Redesigning a Minibinder for Acyl Carrier Protein, One Question at a Time

Target, acyl carrier protein (possibly one domain of it): MDELKQIFSSVTGMKVEDINDNISRDNNDDVWDSFAHLMLISEIEDKLKIKFTMEEVEGIRNFKQLNDIAAKKRG
Starting binder, an 83-residue minibinder: MRAEQLRDALRYLVRLFRREGLAPDDIEADFEFRPDDDFASLARDLVYLVRTFQGTDDPSIRLLVFDFAHDFAKYQPRLRRRQ

A model of the two together, with the target as the first chain:
């Protein structure tokens, strides 16, 4: 899970210590916009060797959802 | 965000749609993403994306495409007045 925060930090520029379950696209729309989101998802897929469905890519709006879905796909 | 990163995000989105069976297998050839393209070239590729999917009934495609197009305006440099 630290790996996920590292990827998130690398894409958004947010410090790892500031990343928590309440971070969302709604309250961080200047750093986690649709471009950053797609880059984030792509990087996660590559590094964690998982694949998100299109519904998951569209539906992930906060870090809790991202973390929970990524963990579920890693098994 | 740099033009290279925006191009990579657009390429991922197109690849995602193709992977989901929601776009033709050859759709990426229509876009021909170039590493050194300026924002004007990227904007033309974005227009093709929007036109290709603007009539879709799939709500996930609709939201992803239009959110992407909406946010693209934040990165586009100021347009020259002749355009």
């Amino acid at each position: 899970m630290d790996e996920l925060k590292q990827i998130f930090s690398s894409v958004t520029g947010m410090k790892v210590e500031d990343i928590n379950d309440n971070i969302s696209r709604d309250n961080n729309d200047d750093v986690w916009d649709s471009f950053a989101h797609l880059m984030l998802i792509s990087e996660i897929e590559d590094k964690l060797k998982i694949k998100f469905t299109m519904e998951e890519v569209e539906g992930i709006r906060n870090f809790k959802q991202l973390n929970d879905i990524a963990a579920k796909k890693r098994g | 965000m740099r033009a290279e990163q925006l191009r990579d995000a657009l390429r991922y989105l197109v690849r995602l749609f193709r992977r989901e069976g929601l776009a033709p297998d050859d759709i990426e050839a229509d876009f021909e993403f170039r590493p050194d393209d300026d924002f004007a070239s990227l904007a033309r590729d974005l227009v093709y994306l929007v036109r290709t999917f603007q009539g879709t009934d799939d709500p996930s495609i609709r939201l992803l495409v239009f959110d992407f197009a909406h946010d693209f305006a934040k990165y586009q440099p100021r347009l020259r007045r002749r355009q």

Acyl carrier protein carries growing acyl chains between the enzymes of fatty acid synthesis. The site used here is built largely from two of its helices. One supplies Ser34, Phe35, Leu38, Met39, Ile41, Ser42 and Glu45; the other supplies Met54, Glu55, Val57 and Glu58. Loop residues Arg25, Asp33, Lys51, Phe52 and Thr53 complete it. The surface therefore mixes greasy patches with several acidic side chains. The binder meets it mainly through its first and third helices.

Every structure and every binding effect below comes from computation, not from an experiment, so whether any of these designs really binds is unknown. Each variant is compared with the parent, meaning the best design so far, and replaces it only if it is predicted to do better.

What happens if a ring on helix 1 gives way to a small polar side chain? The replacement is F17N. In the parent, the binder's Phe17 lies against the target's Met54. The result is a large predicted loss of affinity, and the parent stays. The model no longer places the binder on the target with confidence, so there are no new contacts to read. A likely reason is that asparagine's polar amide is a poor partner for methionine's greasy side chain.

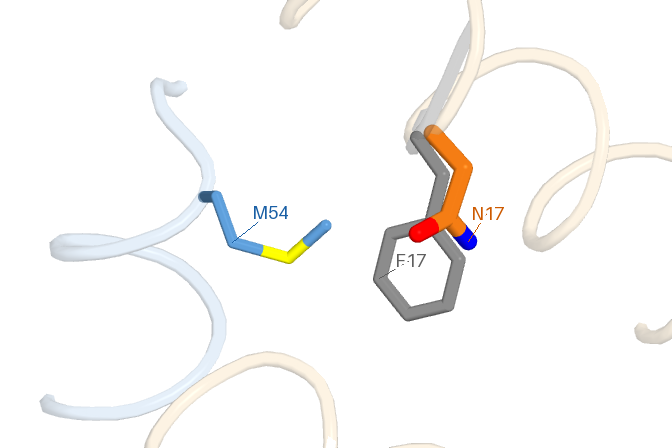
Close-up of F17N beside the target's Met54, with the old side chain in gray, the new one in orange and the target in blue. Throughout, dashed lines are the polar contacts of just the one model drawn; the text goes by what most predictions agree on, which may be fewer bonds.

Does helix 1 need its positive charge near the target's Glu45? The variant R19T tests this. The binder's Arg19 forms a salt bridge with Glu45, lies along Lys51 and uses its side chain to hydrogen-bond the backbone of Phe52. Predicted affinity is much lower with threonine, and the parent is unchanged. No trustworthy placement comes out of the model. Threonine is short and uncharged, so it probably cannot replace the salt bridge.

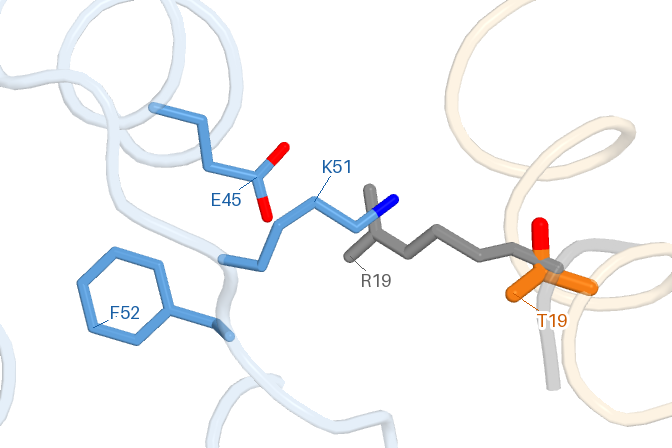
Close-up of R19T, with the target's Glu45, Lys51 and Phe52.

Could histidine do the work of a glutamate that sits close to another acid? In E20H, the residue being replaced touches the target's Thr53 and Met54, and its side chain hydrogen-bonds the backbone of Met54. It also lies near Glu55, which carries the same negative charge. The replacement is predicted to be harmful, so the parent holds. His20 still touches Met54, but the hydrogen bond and the Thr53 contact are gone, and a few contacts elsewhere disappear too. Relieving the like charges apparently does not make up for those losses.

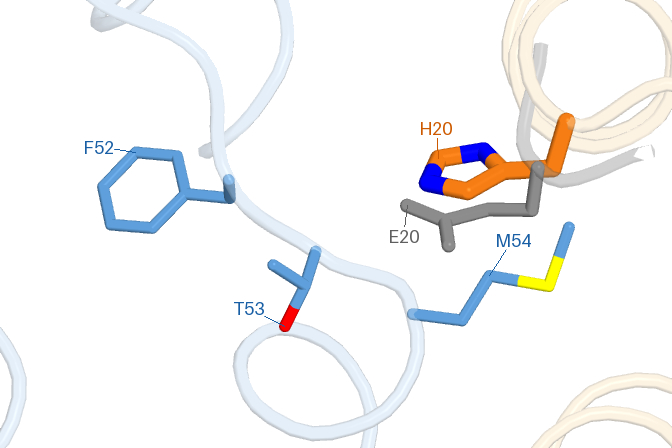
Close-up of E20H, with the target's Phe52, Thr53 and Met54.

What if both helices change at once, through D8E + L64F + D71P? In the binder, Asp8 touches the target's Met39 and Leu64 touches Glu58. Asp71 rests on Phe35 and hydrogen-bonds both the side chain and the backbone of Ser34, although it sits near the like-charged Asp33. Together the replacements are expected to reduce affinity greatly, and the parent remains. The model finds no reliable arrangement, and the three effects cannot be separated. One plausible contributor is proline, which fits poorly inside a helix and cannot offer aspartate's hydrogen bonds.

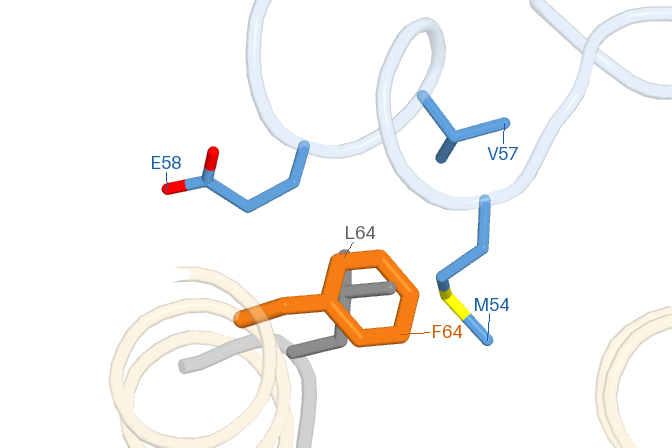
Close-up of L64F, with the target's Met54, Val57 and Glu58.

Can the binder tolerate a trimmed side chain, a reversed charge and a lost charge together? The variant is L16V + E20K + K74I. Leu16 packs against the target's Met54 and Val57, Glu20 makes the contacts already described, and Lys74 forms a salt bridge with Asp33. A large predicted loss follows, leaving the parent in place. No dependable pose emerges, so the blame cannot be divided. Isoleucine has no charge to offer Asp33, which may be part of the problem.

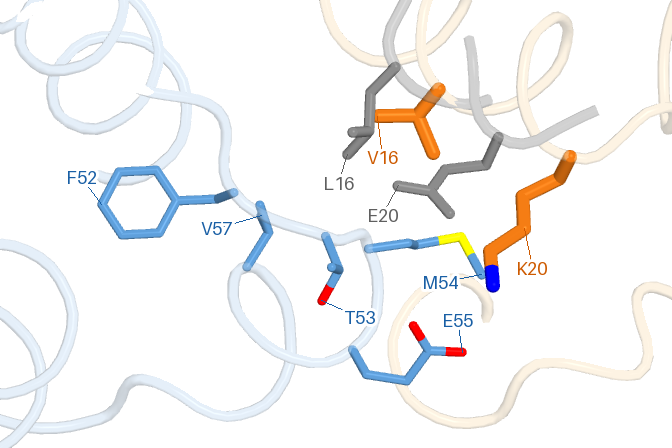
Close-up of L16V and E20K laid onto the earlier design's pose, with the target's Phe52, Thr53, Met54, Glu55 and Val57.

How does the far end of helix 3 respond to F68M + D71I + Y75H? The binder's Phe68 covers the target's Phe35 and Leu38, Asp71 holds Ser34, and Tyr75 touches Phe35 and both touches and hydrogen-bonds Asp33. Affinity is predicted to fall sharply, and the parent is kept. Again the binder has no settled position in the model. Isoleucine cannot form the side-chain hydrogen bonds that Asp71 makes to Ser34, a probable cost, but the share of each replacement is unknown.

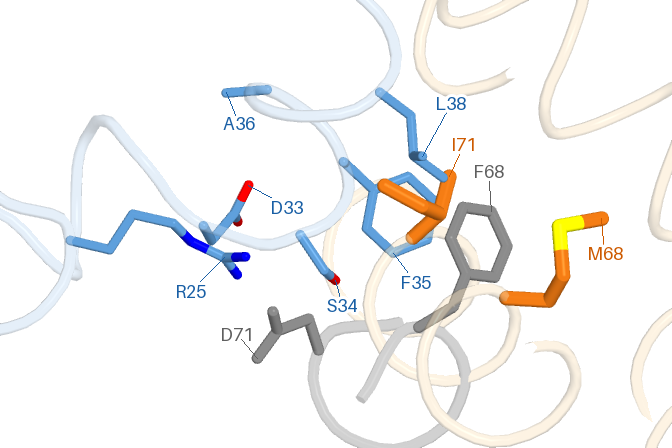
Close-up of F68M and D71I laid onto the earlier design's pose, with target residues including Asp33, Ser34, Phe35 and Leu38.

What if helix 1 and the loop after it take L13F + R19E + L22R? Leu13 sits on the target's Leu38, Arg19 pairs with Glu45, and Leu22, in the loop, rests on Met54. This combination is predicted to be very harmful, so the parent does not change. The model gives no convincing pose. Putting glutamate opposite Glu45 swaps attraction for repulsion, which probably hurts, though the other two replacements may also contribute.

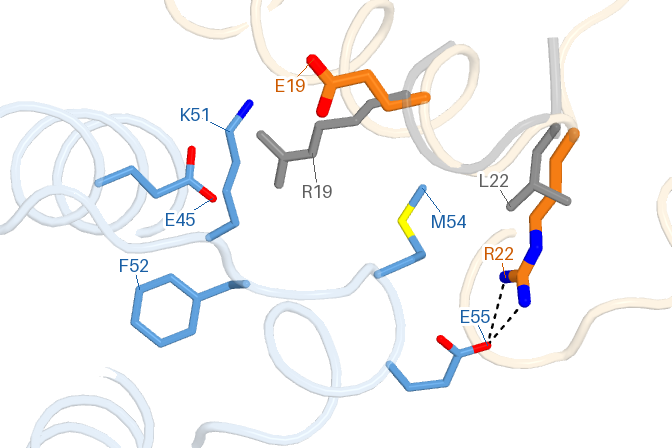
Close-up of R19E and L22R, with the target's Glu45, Lys51, Phe52, Met54 and Glu55.

Do small trims matter, as in V47G + S60A + I61V? Val47, on the binder's second helix, has no steady contact with the target. On helix 3, Ser60 touches Met54 and Glu58, and Ile61 touches Met54. Predicted affinity is higher, and this variant becomes the parent. Ala60 and Val61 keep the contacts of the residues they replace, and Gly47 still touches nothing. Alanine is less polar than serine and may sit more comfortably beside Met54, but the gain belongs to the set, not to any one member.

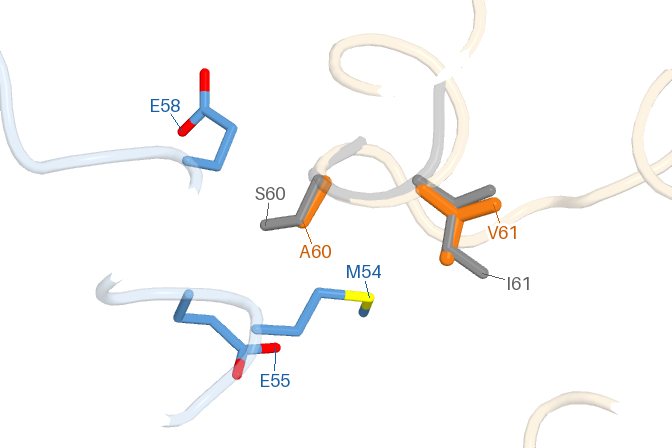
Close-up of S60A and I61V, with the target's Met54, Glu55 and Glu58.

Will the new parent accept F68Q + F72L + K74R? Its Phe68 covers the target's Phe35 and Leu38, its Phe72 also packs on Phe35, and its Lys74 forms a salt bridge with Asp33. The trio brings a large predicted loss, and the parent stands. Confidence in the placement disappears. Arginine keeps the positive charge, so a likelier source of trouble is polar glutamine among greasy neighbors, though this combination cannot prove it.

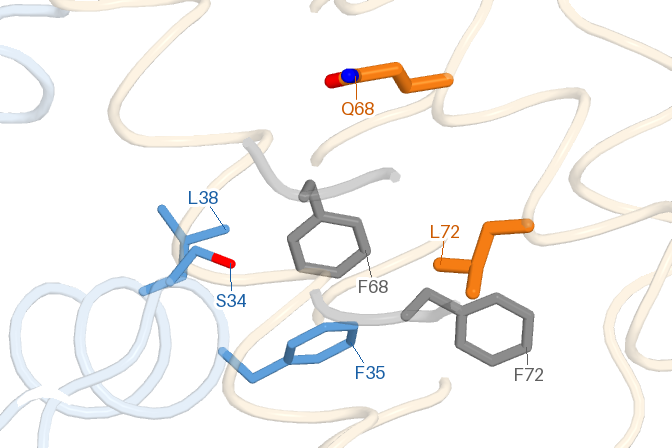
Close-up of F68Q and F72L laid onto the earlier design's pose, with the target's Ser34, Phe35 and Leu38.

If Asp71 lies near the target's Asp33, would a positive charge be better there? D71K puts the idea to the test, at the cost of an aspartate that hydrogen-bonds Ser34 and touches Phe35. Predicted affinity drops by a large margin, so the parent survives. Lys71 does gain a salt bridge with Asp33 and still touches Phe35. However, the hydrogen bonds to Ser34 vanish, as do the contacts that Lys74 and Tyr75 made with Asp33. The new charge pair seems to cost more than it brings.

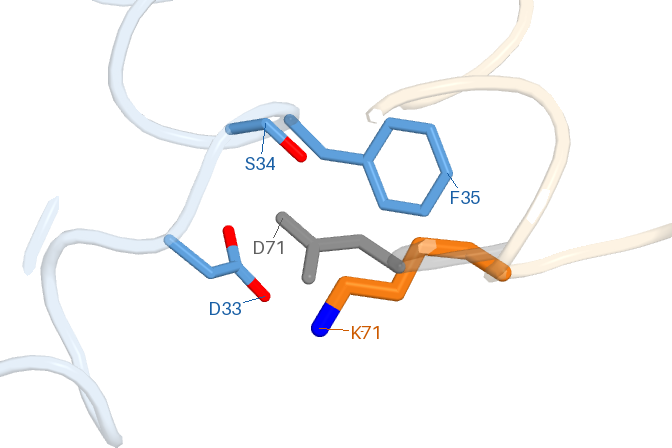
Close-up of D71K, with the target's Asp33, Ser34 and Phe35.

Can a residue that never meets the target still matter? P77A replaces a proline on the binder's helix 3 that has no steady target contact. The replacement is expected to enhance affinity, and its product is the new parent. Ala77 touches nothing on the target either. Elsewhere, Ala9 gains a contact with Leu38, while Met1 loses Ala36, and Lys74 and Tyr75 lose their polar links to Asp33. Alanine suits a helix better than proline does, so a steadier helix is a reasonable guess.

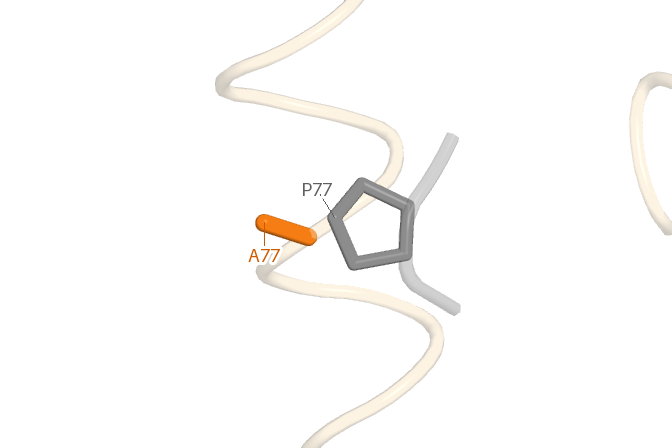
Close-up of P77A, where no target residue is close enough to be drawn.

Is there space for a large ring where helix 1 has a small alanine? In A9Y, the outgoing Ala9 touches the target's Phe35 and Leu38. The replacement is predicted to be severely harmful, and the parent keeps its place. The model cannot settle the binder on the site. Tyrosine is far bulkier than alanine, and there is probably too little space for it.

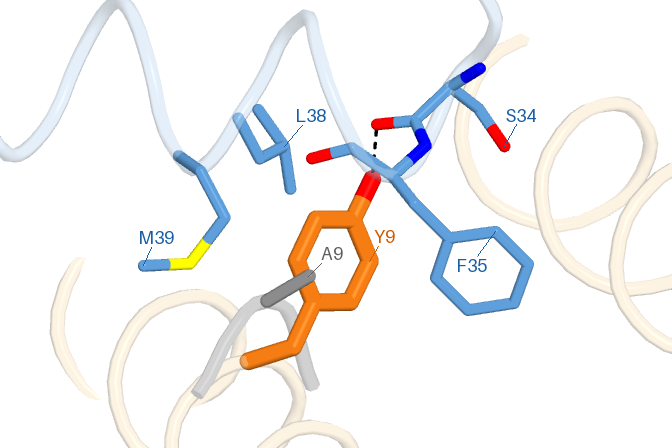
Close-up of A9Y, with the target's Ser34, Phe35, Leu38 and Met39.

What does L22H do in the loop after helix 1? The binder's Leu22 rests on the target's Met54. A predicted gain results, and the variant takes over as the parent. His22 touches Met54 just as leucine did, and no other contact changes. The contacts therefore do not explain the improvement; they show only that histidine can hold this spot.

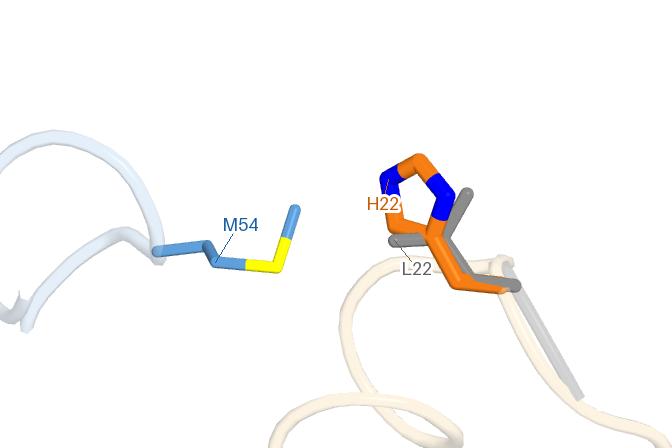
Close-up of L22H beside the target's Met54.

Must position 68 carry an aromatic ring? F68L keeps the side chain greasy but removes the ring that lies on the target's Phe35 and Leu38. It is predicted to be harmless, with affinity about the same, so the parent is retained. Leu68 keeps both contacts and adds Ser34, while Met1 picks up Phe35 and Ala36. A greasy side chain of good size may be enough here.

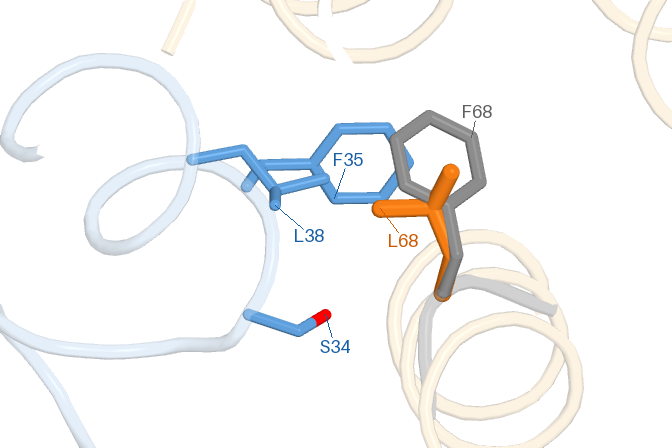
Close-up of F68L, with the target's Ser34, Phe35 and Leu38.

And can tyrosine on helix 1 become a purely greasy residue? In Y12I, the departing Tyr12 touches the target's Leu38, Ile41, Ser42 and Glu45, and hydrogen-bonds Glu45. Predicted affinity is lower, and the parent is not replaced. Ile12 touches Leu38, Met39 and Ser42 but loses Ile41 and Glu45, and nearby Asp8 and Ala9 each drop a contact. Isoleucine has no hydroxyl group for a hydrogen bond, which fits the loss.

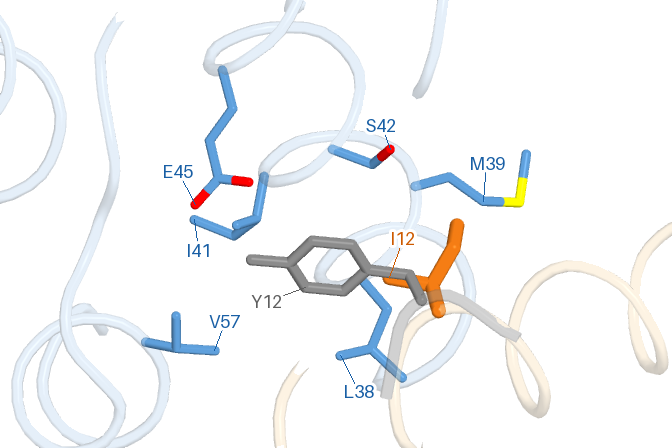
Close-up of Y12I, with target residues including Leu38, Ile41, Ser42 and Glu45.

Would a greasy but smaller side chain serve at position 17? F17V replaces the phenylalanine that lies against the target's Met54. The predicted loss is large, and the parent is untouched. Val17 still reaches Met54, yet His22 loses its own contact with that residue. Valine is much smaller than phenylalanine and has no ring, so it probably fills the space less well.

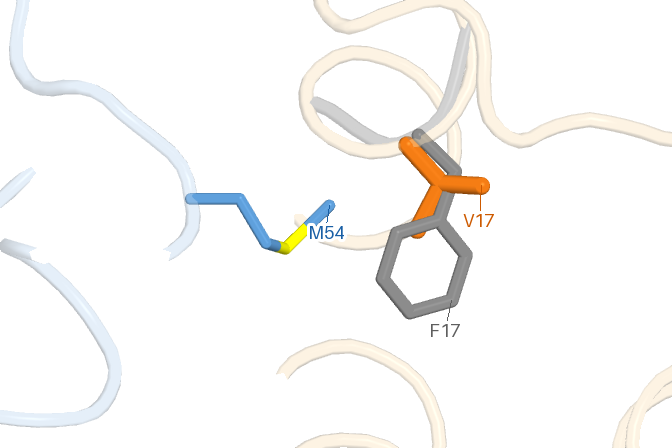
Close-up of F17V beside the target's Met54.

Does the other ring on helix 3 matter when it is changed alone? F72L tests the phenylalanine that packs on the target's Phe35. The replacement is predicted to reduce affinity, and the parent stays. Leu72 still touches Phe35, so the list of contacts does not show what is lost. Leucine cannot stack ring against ring, which may account for it.

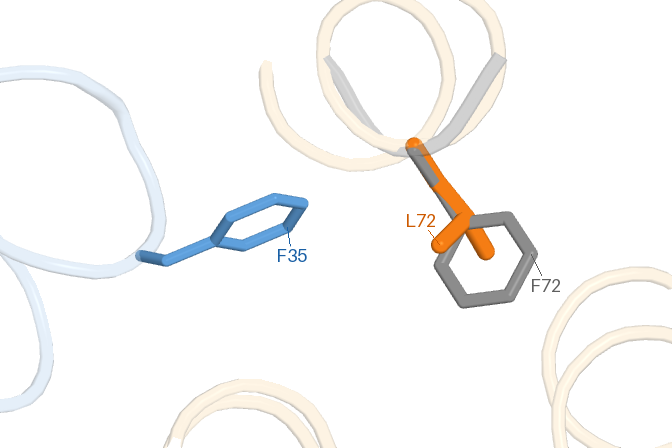
Close-up of F72L beside the target's Phe35.

The best design overall is the parent that stands at this point. It carries V47G + S60A + I61V + P77A + L22H, and its predicted affinity is far higher than that of the starting binder.
Final binder: MRAEQLRDALRYLVRLFRREGHAPDDIEADFEFRPDDDFASLARDLGYLVRTFQGTDDPAVRLLVFDFAHDFAKYQARLRRRQ

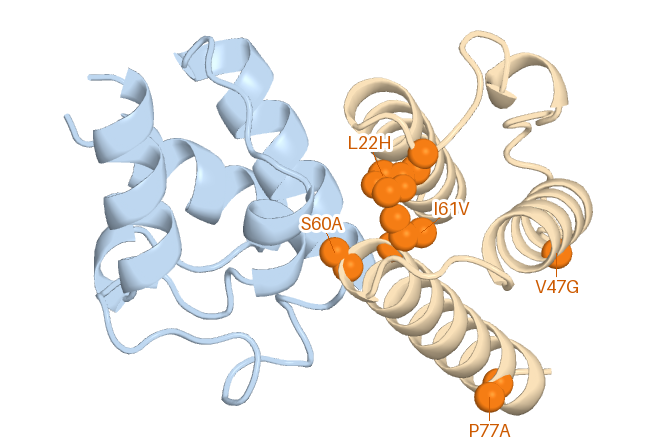
The whole final complex, with the target in pale blue, the binder in pale orange and the side chains that differ from the start as orange spheres.

What, then, does this target want from a binder? The predictions favor a first helix that keeps Phe17 on the target's Met54, since neither a polar nor a smaller greasy side chain replaces it. They favor a positive charge at Arg19 to meet Glu45, and tyrosine at position 12, which combines greasy contact with a hydrogen bond to Glu45. Glu20 is worth keeping for its hydrogen bond to the backbone of Met54, despite the nearby Glu55. Position 9 calls for something small.

On the third helix, Asp71 earns its place through Ser34: lysine fails there alone, even with a salt bridge to Asp33. Position 68 accepts phenylalanine or leucine, while methionine and glutamine have appeared only in failing combinations. Phenylalanine is favored over leucine at position 72. Alanine at 60 and valine at 61 keep their contacts with Met54, but their benefit was seen only together with V47G.

Two improvements came from less obvious places. Histidine is favored over leucine at loop position 22, and alanine over proline at position 77, away from the target. The salt bridge from Lys74 to Asp33 looks dispensable, because it disappears in a variant that is still predicted to improve.

The things to avoid are polar or undersized side chains against Met54, bulk at position 9, and the loss of positive charge facing Glu45. A new charge pair is also a poor bargain if it costs the hydrogen bonds to Ser34.